A lysine at the end of a helix stands out on this target, a bacterial DNA-binding transcriptional regulator: two loops of the starting nanobody converge on it.

Target sequence: MKNLDDRDNWKNEDTTRLFRAVLELKTVNEAEMFFRDLMTPQEIETFAERFKVAELLTKGVSYREIYKQTKVSTATITRINQWLERGMGGYKMAISRLNLTGKHQHTKTGTVL

Starting nanobody (VHH): QVQLQESGGGLVQAGGSLRLSCAASGNTSSISISGWYRQAPGKERELVAGIFVVGLTDYADSVKGRFTISRDNAKNTVYLQMNSLKPEDTAVYYCAVVSSDKNSVTNYDLYWGQGTQVTVSS

In silico complex, binder last:
């Protein structure tokens, strides 16, 4: 029986190959196609909701307000915040790149470069 | 609206240090992320470092361990301490901030500074 508490015990040749396939996706549509084949609609919605909670947490939104917006339990918000702060660093990396360097839904430039 | 003023660039020898500053003015209460980009001649602009309003930080792999981003909330100023500089760090460095509705993840504005030149000689 494997120890389920090791945050690196999931890494193997199969998981590495999965993530290499993810790196080949070039557009939002391609990502939607691949992840919809891989996941159920409910799984996609759950993961999108977790990502939204992480984004709100990086903005300093209170747990009460996050619950109001998302109906995600306080226990789940707490786990996401713990991982945001002390996990692999993946949430903060993705959020910073999406907002600072990546594609944005509504972007204005204050100074033209 | 947010206005950004960078300072601290210049010419430095390899192995040296510089500290960049980015002072924000205007409607700064909605800033959720501040960061630094750089663009070298002939290359695409790249994110160097970011700092979230909640204090979390993120760095490009090429600068980890050498650069430190920090913020002084009283001065609305973000700093990039650049140590152990290499000729490859030569670029125009741009401050950037994201201003958004605190309760939304979909509506935000991205503001840029004018840039400050960093030149690292060998």
């Amino acid at each position: 029986m494997k120890n389920l508490d090791d945050r690196d015990n999931w890494k193997n040749e199969d998981t590495t190959r999965l993530f290499r396939a993810v790196l080949e996706l070039k557009t939002v549509n391609e990502a939607e196609m691949f992840f919809r084949d891989l996941m159920t609609p409910q799984e996609i919605e759950t993961f999108a909701e977790r990502f939204k909670v992480a984004e709100l947490l990086t903005k300093g939104v209170s747990y009460r307000e996050i619950y109001k917006q998302t109906k995600v339990s306080t226990a789940t918000i707490t786990r996401i915040n713990q991982w945001l702060e002390r996990g692999m660093g993946g949430y903060k990396m993705a959020i910073s790149r999406l907002n600072l360097t990546g594609k944005h839904q509504h972007t204005k430039t204050g100074t033209v470069l | 609206q947010v206005q950004l003023q960078e300072s601290g660039g210049g010419l430095v020898q390899a192995g040296g240090s510089l500290r960049l500053s980015c002072a924000a003015s205007g409607n700064t209460s909605s800033i959720s992320i501040s960061g630094w980009y750089r663009q070298a001649p002939g290359k695409e602009r790249e994110l160097v470092a970011g700092i979230f309003v909640v204090g979390l930080t993120d760095y490009a792999d090429s600068v980890k361990g050498r650069f430190t981003i920090s913020r002084d909330n009283a001065k609305n100023t973000v700093y990039l301490q650049m140590n152990s500089l290499k000729p490859e760090d030569t670029a125009v460095y741009y401050c950037a901030v994201v201003s958004s509705d605190k309760n939304s993840v979909t509506n935000y504005d991205l503001y840029w500074g004018q840039g400050t030149q960093v030149t690292v000689s060998s």

Numbering runs sequentially along each chain rather than by an antibody scheme. All structures and binding changes here are computed, not measured.

That lysine, target K59, hydrogen-bonds with binder S100, D101 and S104 in CDR3 and touches V53 in CDR2. Nearby, binder F52 lies against target T58, K92, I95 and S96, while binder I33, Y37, L47 and V98 surround target L100.

## Variant 1: V54R

The V54R change in CDR2 is predicted to be neutral for binding. Valine touches only target T58. Arginine also reaches G60, hydrogen-bonds to N81 and the L57 backbone, and forms a salt bridge with E85. The cost of desolvating and ordering it may cancel these gains, and valine stays.

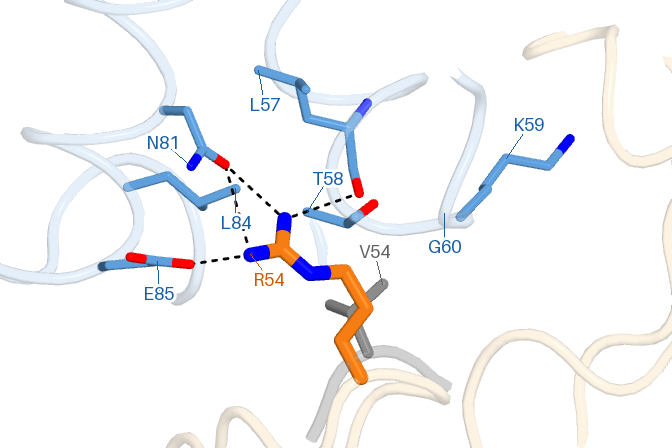
V54R beside target T58, N81 and E85, with the old side chain gray, the new one orange and target residues blue. Dashes in these pictures mark polar contacts in a single prediction; the description keeps to bonds found in a majority of the models.

## Variant 2: Y111F

Per the model, binding after Y111F moves neither up nor down. This CDR3 ring only grazes target K108, with or without its hydroxyl. The starting sequence remains the working design.

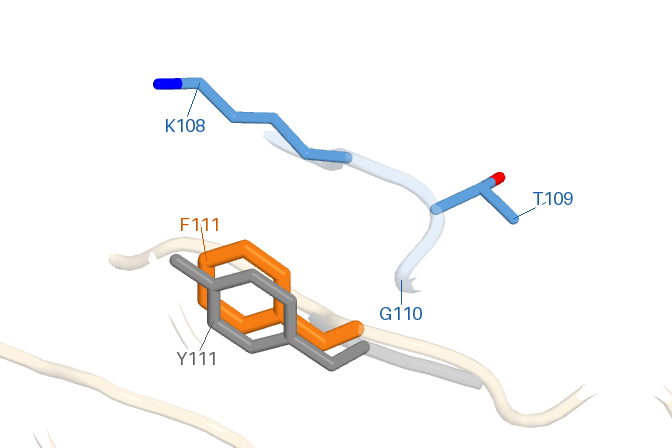
Y111F near target K108, T109 and G110.

## Variant 3: I33L

Given I33L, the nanobody is expected to bind the target better. Both isomers rest against target S96 and L100 from CDR1. Binder L47 gains contact with S96, while contacts with target H104 and L113 lapse. Leucine branches farther from the backbone and may fit this helix better. It is carried forward.

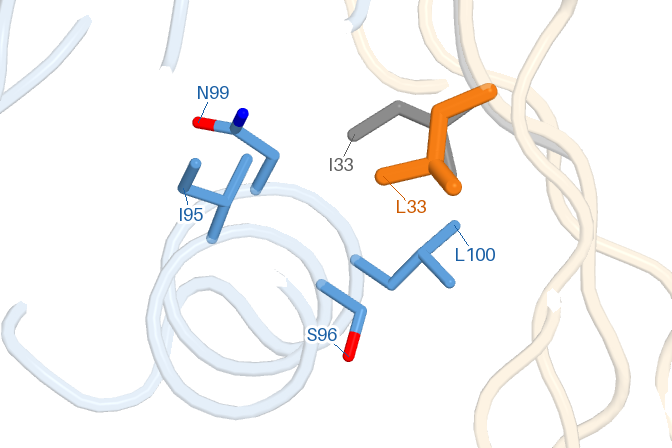
I33L beside target I95, S96, N99 and L100.

## Variant 4: D109L

The D109L change is computed to be neutral. The CDR3 aspartate has no stable partner in the working design, whereas leucine leans on target K108. That loop contact apparently adds little, and the substitution is dropped.

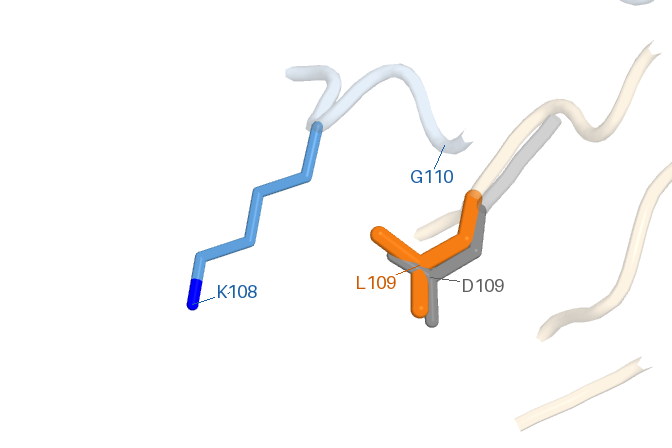
D109L near target K108 and G110.

## Variant 5: V54T+V105T

Modelled binding after V54T+V105T moves downward relative to the working design. Position 54 still touches target T58, while position 105 in CDR3 keeps target E55 and L56 but loses K52. Binder L47 also loses target S96. Each substitution trades a methyl for a hydroxyl, but their effects cannot be separated. The pair is discarded.

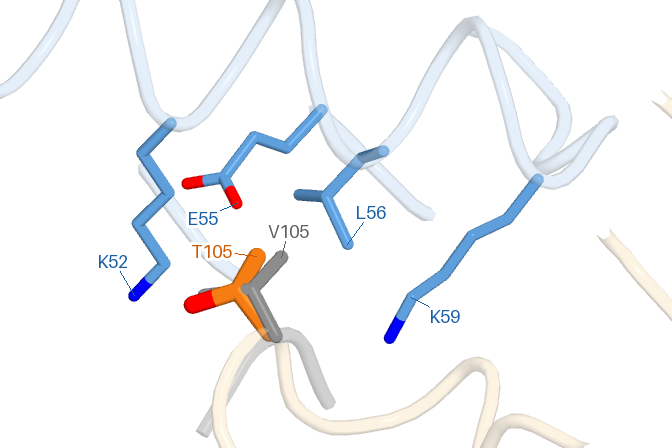
V105T beside target K52, E55, L56 and K59.

## Variant 6: S32D

With S32D, the nanobody is expected to bind no differently. The CDR1 serine already touches target K59, and aspartate adds a salt bridge. However, binder D101 loses its backbone hydrogen bond to that lysine, so one interaction may simply replace another. Serine stays.

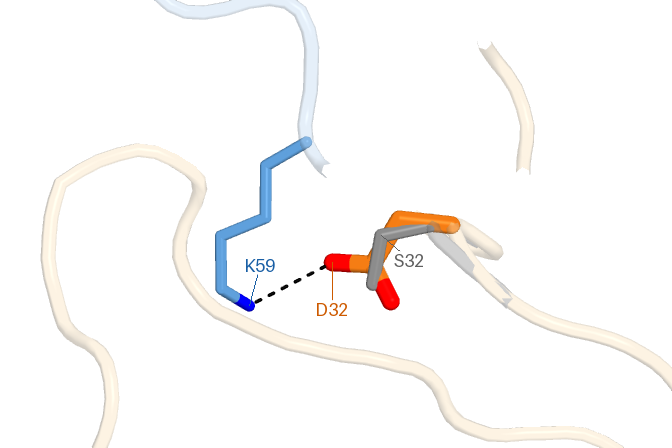
S32D beside target K59.

## Variant 7: T106Q+L110M

The T106Q+L110M change in CDR3 is neutral for predicted binding. Neither residue at 106 finds a lasting partner. At 110, methionine keeps leucine's contact with target L100 and reaches Q105, but the backbone hydrogen bond to G110 disappears. Neither substitution is kept.

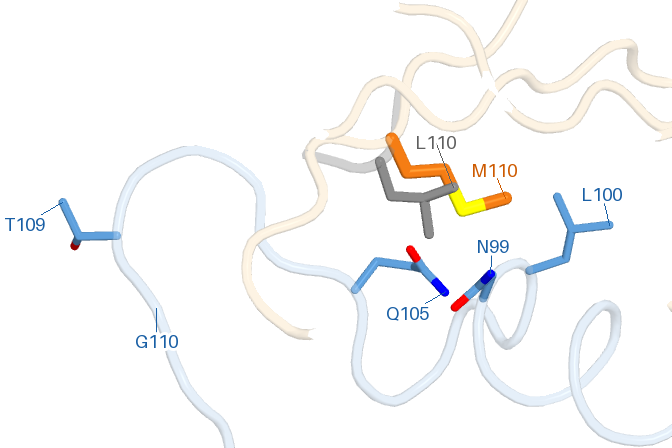
L110M near target L100, Q105 and G110.

## Variant 8: V105T+Y108L

Per the model, binding after V105T+Y108L moves upward. Threonine again keeps target E55 and L56 and loses K52. At 108, tyrosine only brushes target L98 and N99, whereas the smaller leucine settles against N99. That closer fit plausibly helps, though Y108L is not tested alone. Both enter the working design.

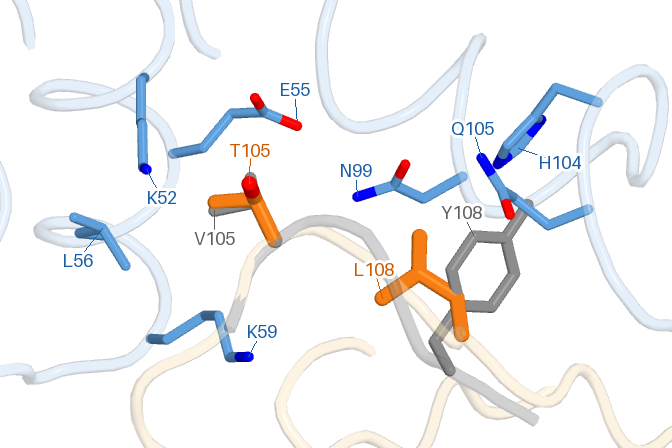
V105T+Y108L with target K52, E55, L56 and N99.

## Variant 9: V54T+N103Y

Given V54T+N103Y, the nanobody is predicted to bind about the same. Threonine preserves the contact with target T58. Tyrosine in CDR3 adds target V61 while retaining asparagine's contact with E65 and its bond to Q69, which uses the binder's backbone and so may tolerate different side chains. The pair is set aside.

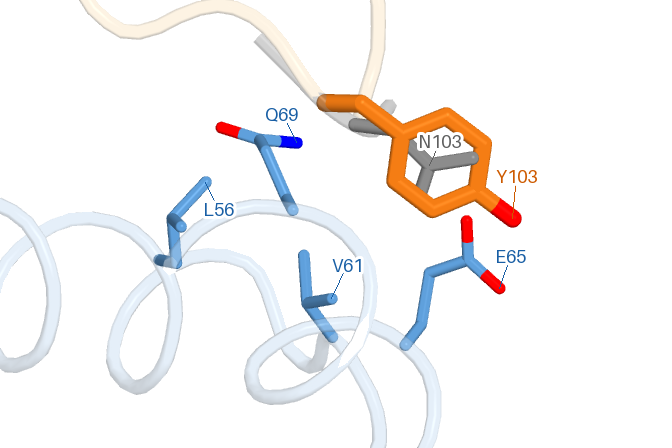
N103Y beside target V61, E65 and Q69.

## Variant 10: L33F+N107L

The L33F+N107L change badly hurts predicted binding. Beforehand, binder L33 sits against target S96 and L100, and N107 only skims target Q105 and H106. Afterwards, the nanobody cannot be placed reliably. Crowding by the ring at 33 is a reasonable guess, but N107L may contribute. Both are rejected.

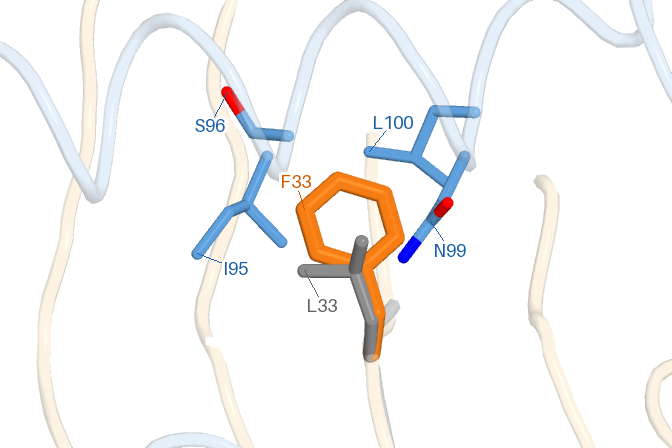
L33F laid onto the earlier design's pose, near target S96 and L100.

## Variant 11: F52T+L108Y

Modelled binding after F52T+L108Y falls sharply, and no dependable complex emerges. The pair removes the CDR2 ring spanning target T58, K92, I95 and S96, and replaces the leucine on target N99. Earlier designs dock with tyrosine at 108, so F52T is the likelier cause. The working design is unchanged.

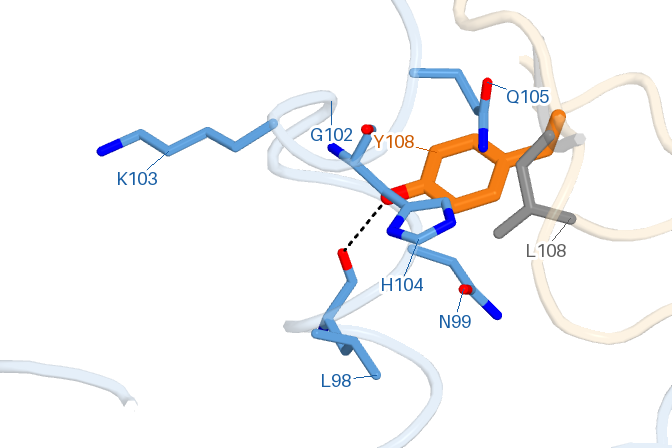
L108Y near target L98, N99 and H104.

## Variant 12: V53I+D58Y

With V53I+D58Y in CDR2, the nanobody is expected to bind better. Isoleucine, like valine, rests on target K59. Aspartate at 58 touches target M93 and hydrogen-bonds to S96, whereas tyrosine lies against both and hydrogen-bonds to R97. Binder L56 gains target K92, and binder L33 loses S96. Broader coverage of this helix may explain the gain, though neither substitution is isolated. Both are kept.

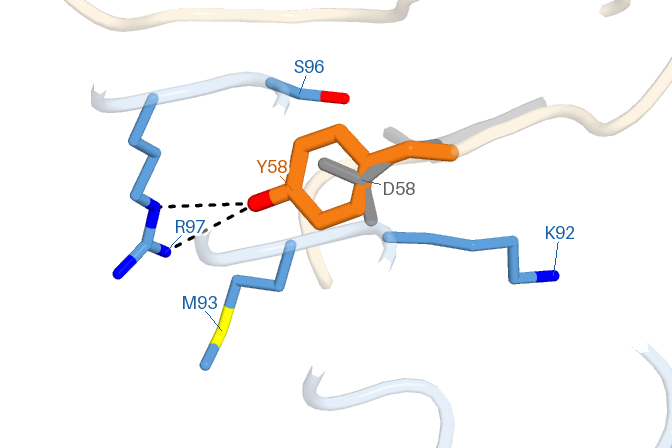
D58Y beside target K92, M93, S96 and R97.

## Variant 13: D109T

The D109T change is predicted to be neutral. Aspartate scarcely reaches target H106 and threonine holds no consistent contact, suggesting that the charge matters little here. Aspartate stays.

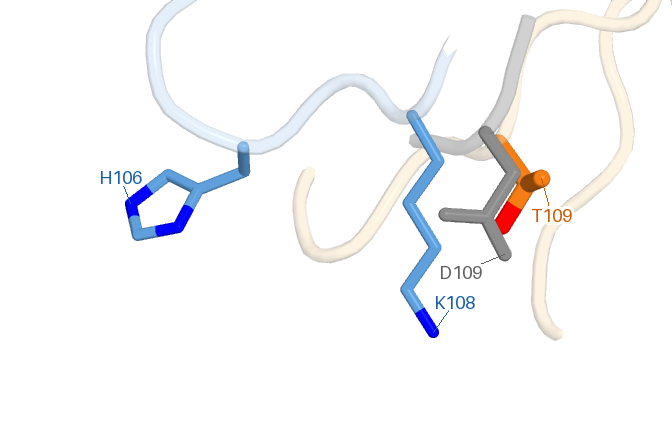
D109T near target H106 and K108.

## Variant 14: G50K

Per the model, binding after G50K moves steeply downward. This CDR2 glycine lies just within reach of target L100, and the lysine variant yields no trustworthy placement. There is probably no room for a long, charged side chain, and glycine is retained.

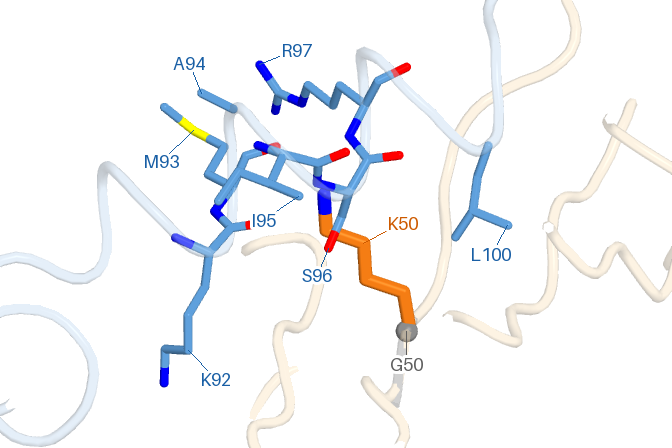
G50K laid onto the earlier design's pose, near target S96, R97 and L100.

## Variant 15: L56I

Given L56I, the nanobody is predicted to bind worse. The CDR2 leucine touches target L84, E85 and K92, while isoleucine loses E85, perhaps because its branching shortens its reach. Binder Y37 regains hydrogen bonds to the backbone of target L100 and T101, apparently without compensating. Leucine stays.

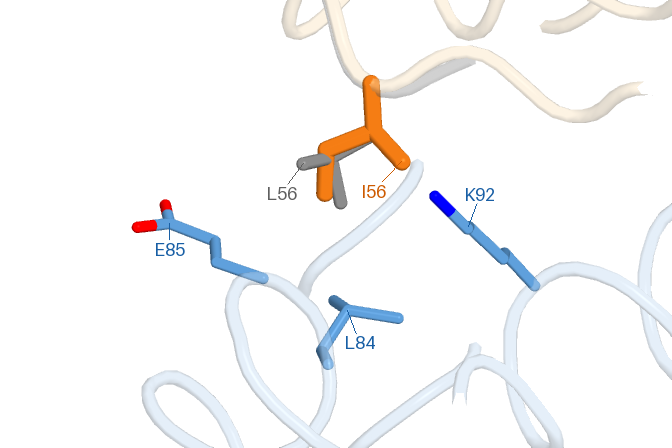
Binder L56I beside target L84, E85 and K92.

## Variant 16: F52N

The F52N change severely hurts predicted binding, leaving no reliable pose to inspect. A small polar amide presumably cannot replace the ring against target T58, K92, I95 and S96. This single substitution supports the suspicion about F52T, and phenylalanine is retained.

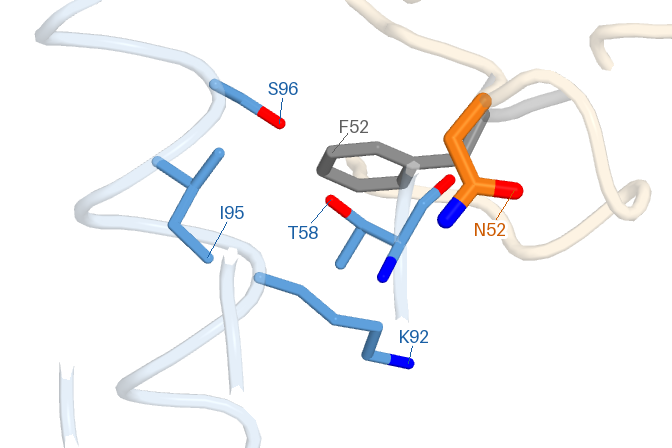
F52N laid onto the earlier design's pose, among target T58, K92, I95 and S96.

## Variant 17: T106V+D109T

Computed binding after T106V+D109T holds level. Position 106 lacks a stable partner either way, and position 109 exchanges a glancing contact with target H106 for one with T107. Neither substitution is adopted.

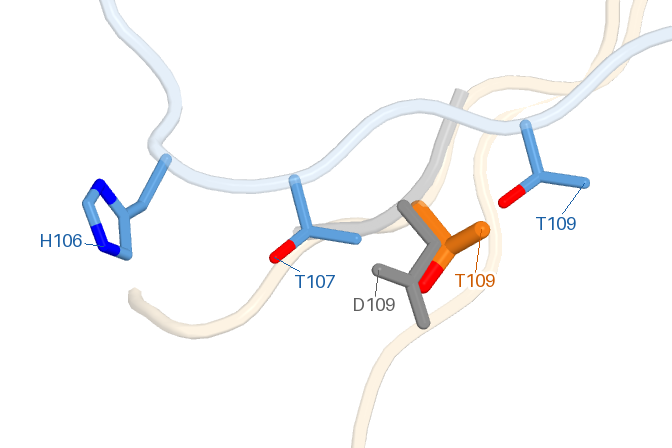
D109T near target H106, T107 and T109.

## The final design

The best design is variant 12, which carries I33L+V53I+D58Y+V105T+Y108L. It is predicted to bind far better than the start, with moderate confidence in the modelled interface.

Final sequence: QVQLQESGGGLVQAGGSLRLSCAASGNTSSISLSGWYRQAPGKERELVAGIFIVGLTYYADSVKGRFTISRDNAKNTVYLQMNSLKPEDTAVYYCAVVSSDKNSTTNLDLYWGQGTQVTVSS

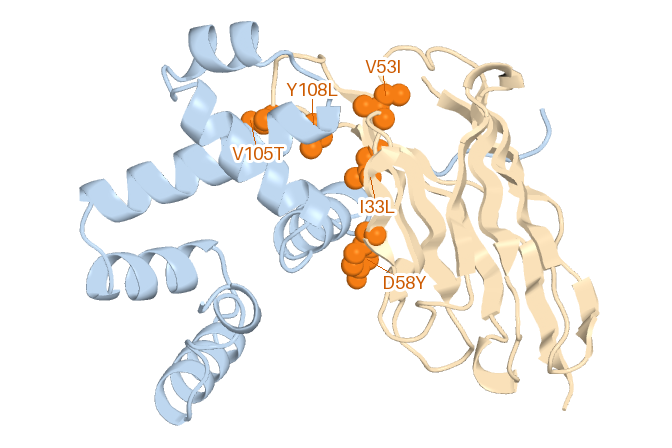
The final complex, with the target pale blue, the binder pale orange and side chains that differ from the start as orange spheres.

## What this target wants

The predictions favor well-fitted, largely nonpolar side chains along the target helix from K92 to L100. On the binder, that means phenylalanine at 52, leucine at 33 and the compactness of glycine at 50. Leucine suits position 56 better than isoleucine, extending the interface across target L84 and E85. Binder Y58 with I53, and L108 with T105, are favored as pairs. Target K59 remains held by hydrogen bonds from CDR3, mostly through the binder's backbone.

The predictions argue against small polar residues at binder position 52, a long charged one at 50 and, less certainly, an aromatic ring at 33. Extra salt bridges from 32 or 54 bring no computed benefit, nor do the substitutions tried at the loosely engaged positions 106, 109 and 111. Shape against the target's helices appears to count for more than added charge.